Target, a bacterial DUF1905 domain-containing protein: MEWTWVGEIVEWRGPSPHHFVMTPDFVSLALREISPALTYGWGAIPVEVVLGATTFTTSLFPRGHDYAVPLKLAVRSAEGVSLGDRVHIAIRVRT

Starting antibody Fv, numbered sequentially along each chain: VH: QVQLQESGPGLVAPSQSLSITCTVSGFSLTKNGVNWVRQPPGKGLEWLGMIKADGSTKYNSALKSRLSISKDNSKSQVFLKMNSLHTDDTARYYCARFGIDGADYWGQGTTVTVSS VL: DIVLTQSPASLSASVGETVTITCRASGNIFSRLAWYQQKQGKSPQLLVYYASNLFDGVPSRFSGSGSGTQYSLKINSLQPDDFGSYYCQHLVDGLTFGGGTKLEIK

Modelled complex:
Amino acid sequence: MEWTWVGEIVEWRGPSPHHFVMTPDFVSLALREISPALTYGWGAIPVEVVLGATTFTTSLFPRGHDYAVPLKLAVRSAEGVSLGDRVHIAIRVRT
Amino acid sequence: QVQLQESGPGLVAPSQSLSITCTVSGFSLTKNGVNWVRQPPGKGLEWLGMIKADGSTKYNSALKSRLSISKDNSKSQVFLKMNSLHTDDTARYYCARFGIDGADYWGQGTTVTVSS
Amino acid sequence: DIVLTQSPASLSASVGETVTITCRASGNIFSRLAWYQQKQGKSPQLLVYYASNLFDGVPSRFSGSGSGTQYSLKINSLQPDDFGSYYCQHLVDGLTFGGGTKLEIK
């Protein structure tokens, strides 16, 4: 249960802005089919993420029909990426 | 256009330290990391380590105790230091830009001979 | 640490032939695999990234495939300029290279 794609780093609108990459349609569909078995009660899906030379863990959050992959500042700084950049990203669902 | 160029000492005695400078142009060291890779004569490529955009480093675990990678963003330079040289450290040393695509641009490499 | 096992270590082929080189990973690398060509006396050059995407300027007779732990580089209709050494590299933790494949003219 793993996927890779190119996505744009976007900002979450709110009092505590966050950065994330949205899942594309083919990933969103696959995650929705399996999400009842994988969530920890709040709709979040635990994943391992690879971005550039950095591997990290986080949880995907549902957003509309898609999921958001959070990108913490430490990860963005390590890879020299910022809002509006298009990045190659890989996720693997953790069980 | 992206370019990288290595500059090193050529000949070094065993037990001494190696210092190599990689000078880059056409990209910012704050946006891309840089790899160090070596190739002993007639042998394959060996990844030594990298420095990421934020200055954090990763090293080949077998060599970590002898390696240090640093950079000067304002001078567009990346530095490799290797301590306690052996004759087995004789190789061609490359720097290469880490893109999200892999090592997408390489320097020409510089040959280092470790000989007593 | 993830280890890449590349095979064959060497092969001989004629111009016009099709060859396949394989790279096996000891653990999942999320298709984060690159292929490089190195001609005698030259620096390596990136051919393929993310297992299957051709780097800019690489001829379409090169193709990469695979996922998980099994990856391949295929070269259709070999040209004289294709002879040299080929390396895979994973881009997950450790960033190590495969042992290389030397492609020689028959």

The site spans strand residues including Glu2, Glu48, Val50 and Asp85 to Arg92, a loop at Gly52 and Ala53, and the helix and loop from Ser77 to Ser82. All structures and outcomes here are computed predictions, untested by experiment. Each variant is built on the template, meaning the best design so far.

Q: Is the variant with heavy K31N predicted to bind more weakly or more strongly?

A: Far more weakly. In CDR-H1, Lys31 hydrogen-bonds to the target's Gly80 backbone and forms a salt bridge with Asp85. Short, neutral asparagine probably cannot replace that reach and charge, and no reliable binding arrangement emerges.

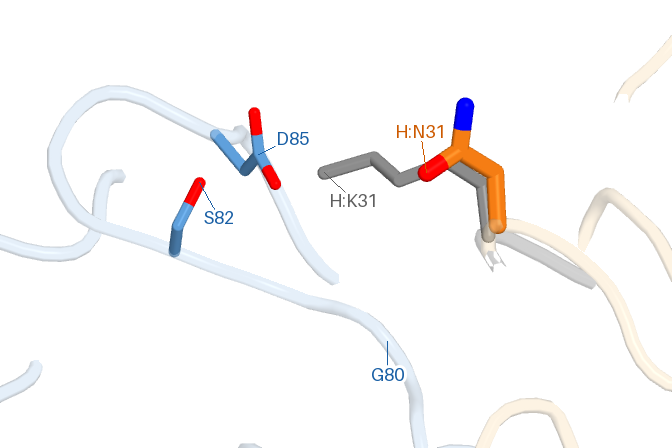
Heavy K31N near Gly80 and Asp85, with the old side chain gray, the new one orange and target residues blue. Dashes in these pictures mark polar contacts in a single prediction; the text follows the consensus of the predictions, so the two can differ.

Q: In predicted binding, is light F30L an improvement or a regression?

A: An improvement. In CDR-L1, Phe30 rests against the target's Glu2, Ala90 and Arg92. Leucine keeps the Glu2 and Arg92 contacts, and may fit better than a rigid ring while remaining hydrophobic. This variant becomes the template.

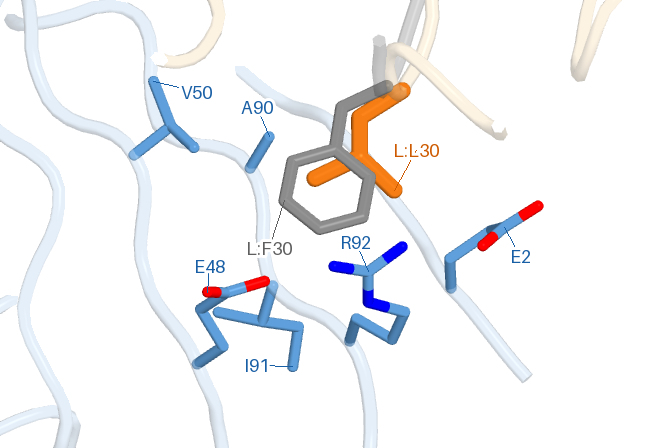
Light F30L beside target Glu2, Ala90 and Arg92.

Q: True or false: heavy D54N with light L91I is predicted to favor binding.

A: False; the pair strongly disfavors it. Heavy Asp54, in CDR-H2, lies against the target's Ser77 and Ala78, while light Leu91, in CDR-L3, grazes Val50 and Gly52. The variant cannot be placed with confidence, and neither mutation can be singled out.

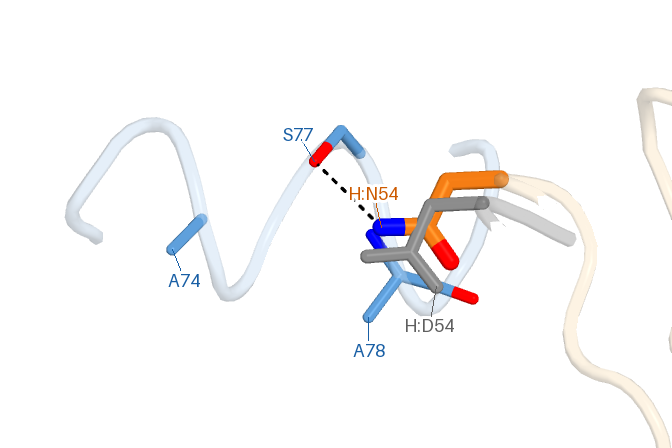
Heavy D54N near target Ser77 and Ala78.

Q: How does heavy A53Q with light Y49R compare with the template in predicted affinity?

A: It falls far short. Heavy Ala53 makes a backbone-to-backbone hydrogen bond with the target's Ala78, and light framework Tyr49 brushes His88. Added bulk at the first or charge at the second could be responsible, but the modelled complex is too uncertain to tell.

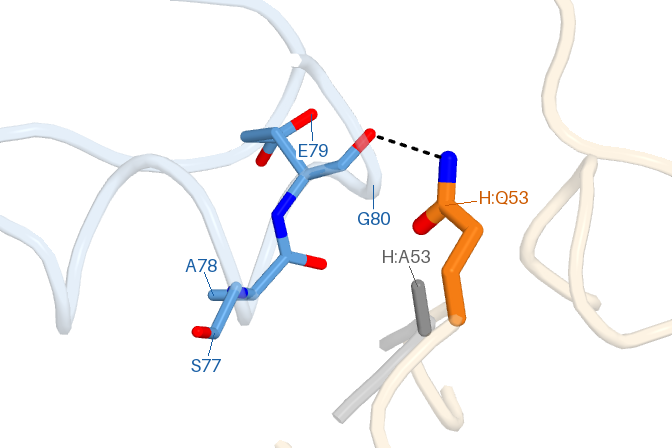
Heavy A53Q beside target Ser77 to Gly80.

Q: Is heavy A53V with light L30F expected to make a stronger binder or a weaker one?

A: A weaker one, with no dependable placement. Valine adds branching where heavy Ala53 bonds to the target's Ala78, and phenylalanine replaces the leucine lying against Glu2 and Arg92. Undoing the earlier gain at light 30 could be enough to explain this.

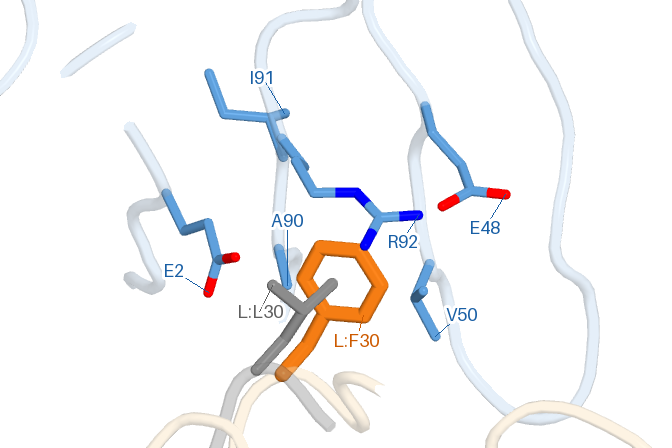
Light L30F among target Glu2, Ala90 and Arg92.

Q: Is light L30Q predicted to bind less or more avidly than the template?

A: Less avidly. Glutamine keeps leucine's contacts with the target's Glu2 and Arg92 and adds a hydrogen bond to Glu48. Heavy Ala53 and light Tyr49 also gain packing. The cost of partly burying a polar amide may outweigh these additions.

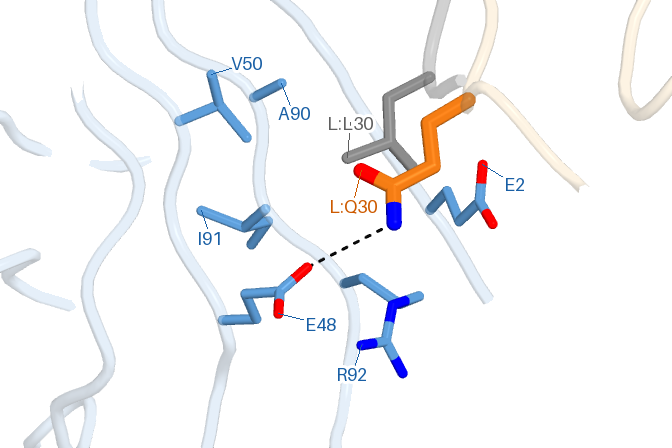
Light L30Q with target Glu2, Glu48 and Arg92.

Q: Is predicted binding weaker or stronger with light L30S and R32K?

A: Far weaker. Serine gives up most of the nonpolar surface that Leu30 offers the target's Glu2 and Arg92. Lysine keeps the charge but not the shape of Arg32, which rests on Val50. The variant's position is unresolved, and so is each mutation's share of the loss.

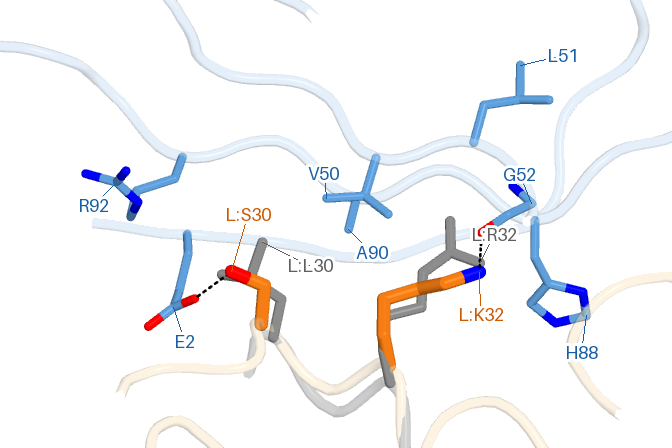
Light L30S and R32K near target Glu2, Val50 and Arg92.

Q: Is heavy K31Y with light S31L a predicted improvement or regression?

A: A large regression, leaving no trustworthy complex. Heavy Lys31 had bonded to the target's Gly80 backbone, whereas light Ser31 had no steady contact. Given K31N, losing the lysine is the likelier cause, though this pair does not isolate it.

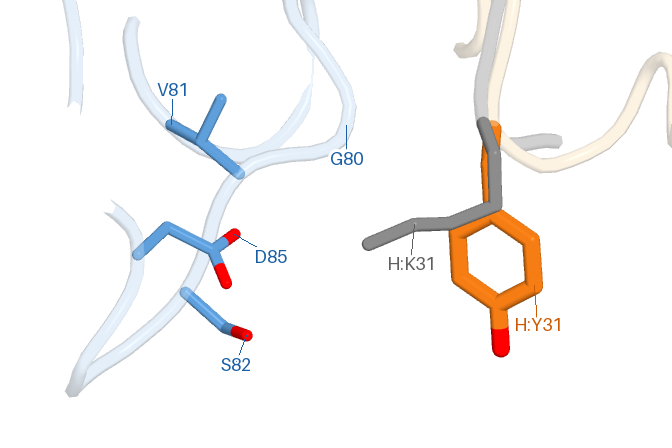
Heavy K31Y near target Gly80 and Asp85.

Q: True or false: light R32Q is expected to favor binding.

A: False; it is strongly disfavored. Arg32 leans on the target's Val50, and with glutamine the antibody has no well-defined position. The polar amide may cover valine poorly, but this contact hardly explains so large a drop.

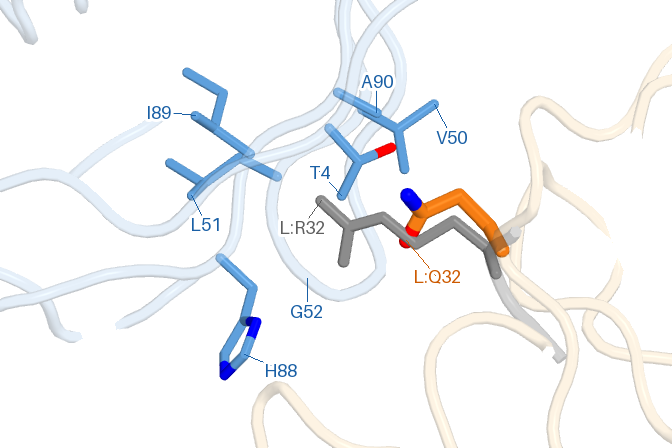
Light R32Q near target Val50 and His88.

Q: How does heavy K52M with D54N compare with the template in predicted affinity?

A: It outperforms the template and replaces it. Met52 loses lysine's hydrogen bonds to the target's Ala53 backbone and Thr54 but still lies against Ala53 and Ala78, nonpolar partners that should suit it. Asn54 keeps aspartate's packing and adds hydrogen bonds to Ser77, including one between backbones. Light Arg32 and Leu95 gain contact with target Gly52 and Ala53, respectively. Neither mutation is isolated, but D54N is evidently tolerable here.

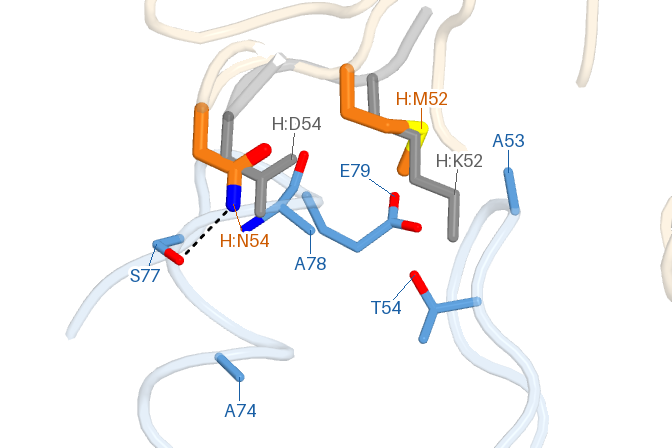
Heavy K52M and D54N against target Ala53, Thr54, Ser77 and Ala78.

Q: Is heavy A103T with light L91F expected to make a stronger binder or a weaker one?

A: A stronger one, and both mutations are kept. Heavy 103, in CDR-H3, has no steady contact before or after, and light Phe91 only skims the target's Val50, Gly52 and Ala53, as leucine did. The effect may be indirect: light Arg32 leaves Gly52, settles against His88, and hydrogen-bonds to Thr4 and the His88 backbone.

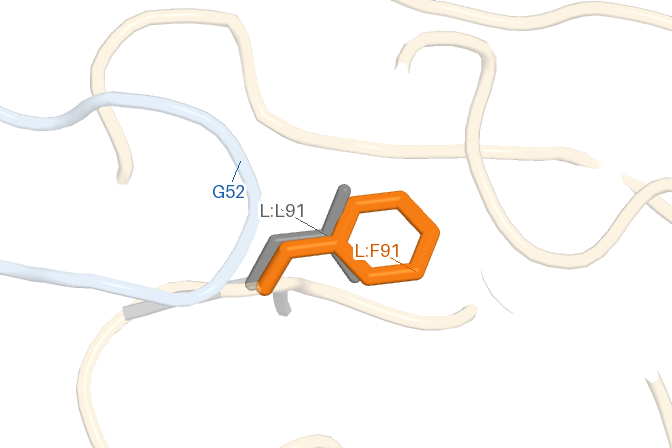
Light L91F near target Gly52.

Q: Is heavy A53V alone predicted to bind less or more avidly than the template?

A: About equally, so alanine stays. Valine preserves the backbone bond to the target's Ala78 and adds contact with Glu79 and Gly80, while light Arg32 loses its packing against His88. This supports L30F as the liability in the earlier pair, although the template has since changed.

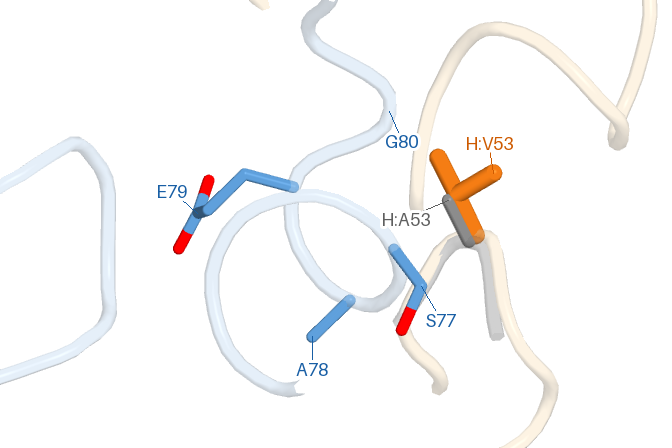
Heavy A53V beside target Ala78, Glu79 and Gly80.

Q: Is predicted binding weaker or stronger with heavy M52F?

A: Neither, and methionine stays. Both side chains cover the target's Ala53, Ala78 and Glu79, suggesting that this patch accepts different nonpolar shapes. A new bond from light Arg32 to the Ile89 backbone brings no clear benefit.

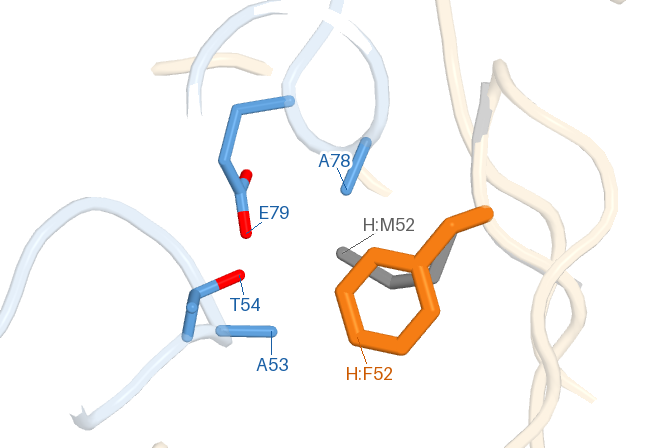
Heavy M52F against target Ala53, Ala78 and Glu79.

Q: In predicted binding, is light L30E an improvement or a regression?

A: A large regression. Leu30 contacts the target's Glu2 and Ala90 in this template. Glutamate forms a salt bridge with Arg92 but sits close to Glu2 and Glu48, where repulsion probably dominates. Hydrogen bonds also disappear from heavy Asn54 to Ser77, light Asn28 to Arg92, and light Arg32 to Thr4.

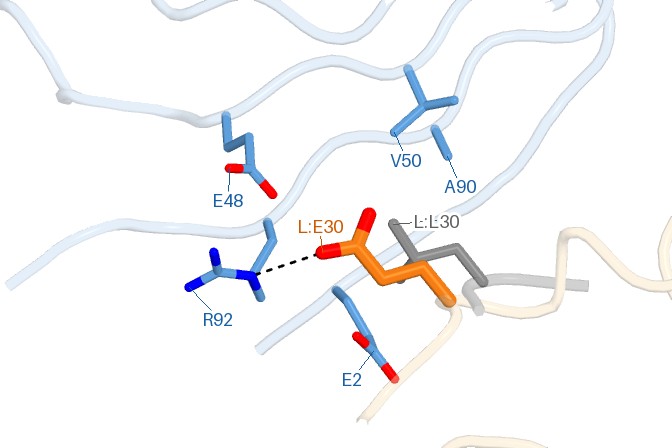
Light L30E among target Glu2, Glu48 and Arg92.

Q: True or false: light N28R with R32T is predicted to favor binding.

A: True, and the variant becomes the template. Arg28 only grazes the target's Glu2 and Arg92, where asparagine made hydrogen bonds. Thr32 keeps the Val50 contact but gives up arginine's contacts with Thr4, His88 and Ala90. Elsewhere, heavy Lys31 regains its Asp85 salt bridge, heavy Ile100 meets Val87, and light Leu30 trades Glu2 for Ile91. Compact threonine, whose methyl group glutamine lacks, may let the interface settle better, but its contribution cannot be separated from Arg28's.

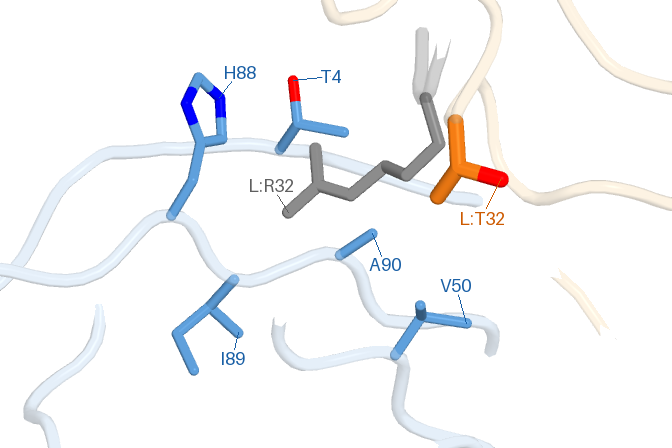
Light R32T near target Thr4, Val50 and His88.

Q: How does heavy K31Y with light L30Y compare with the template in predicted affinity?

A: It falls far short, with no convincing bound arrangement. Tyrosine cannot reproduce heavy Lys31's salt bridge with the target's Asp85, and may also lose its Gly80 bond. The other tyrosine may crowd the spot where light Leu30 nestles among Glu48, Val50, Ala90, Ile91 and Arg92. Either could be responsible.

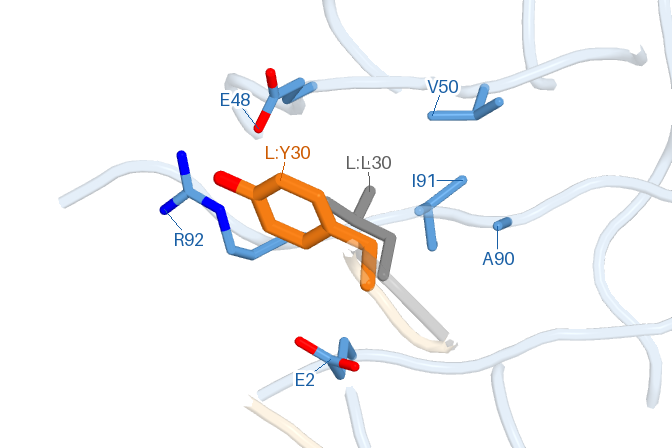
Light L30Y, laid onto the earlier design's pose, among target Glu48, Val50, Ala90, Ile91 and Arg92.

The best design overall carries heavy K52M, D54N and A103T with light N28R, F30L, R32T and L91F. It is predicted to bind far better than the start, through a confidently modelled interface.

Final sequence: VH: QVQLQESGPGLVAPSQSLSITCTVSGFSLTKNGVNWVRQPPGKGLEWLGMIMANGSTKYNSALKSRLSISKDNSKSQVFLKMNSLHTDDTARYYCARFGIDGTDYWGQGTTVTVSS VL: DIVLTQSPASLSASVGETVTITCRASGRILSTLAWYQQKQGKSPQLLVYYASNLFDGVPSRFSGSGSGTQYSLKINSLQPDDFGSYYCQHFVDGLTFGGGTKLEIK

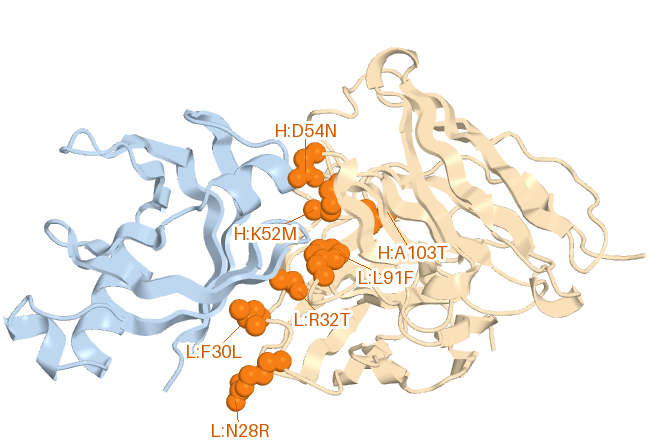
The whole final complex, with the target pale blue, the binder pale orange and side chains that differ from the start as orange spheres.

The predictions favor lysine at heavy 31, reaching the target's Gly80 and Asp85, and leucine at light 30, on the strand surface around Ala90 and Arg92. In CDR-H2, they favor methionine or phenylalanine at 52 over target Ala53 and Ala78, alanine or valine at 53 for the backbone bond, and asparagine at 54 beside Ser77, though Asn54 gained only together with Met52. Light 32 needs to cover Val50, which arginine can do, as can threonine alongside Arg28. Heavy Met50, Lys58, Phe98 and Ile100 and light Tyr50 also carry the modelled interface but were never varied.

The predictions argue against replacing heavy Lys31, against glutamine at light 32, and against polar, aromatic or especially acidic side chains at light 30. Around Glu2 and Glu48, they favor a well-fitting nonpolar side chain over an extra hydrogen bond or salt bridge.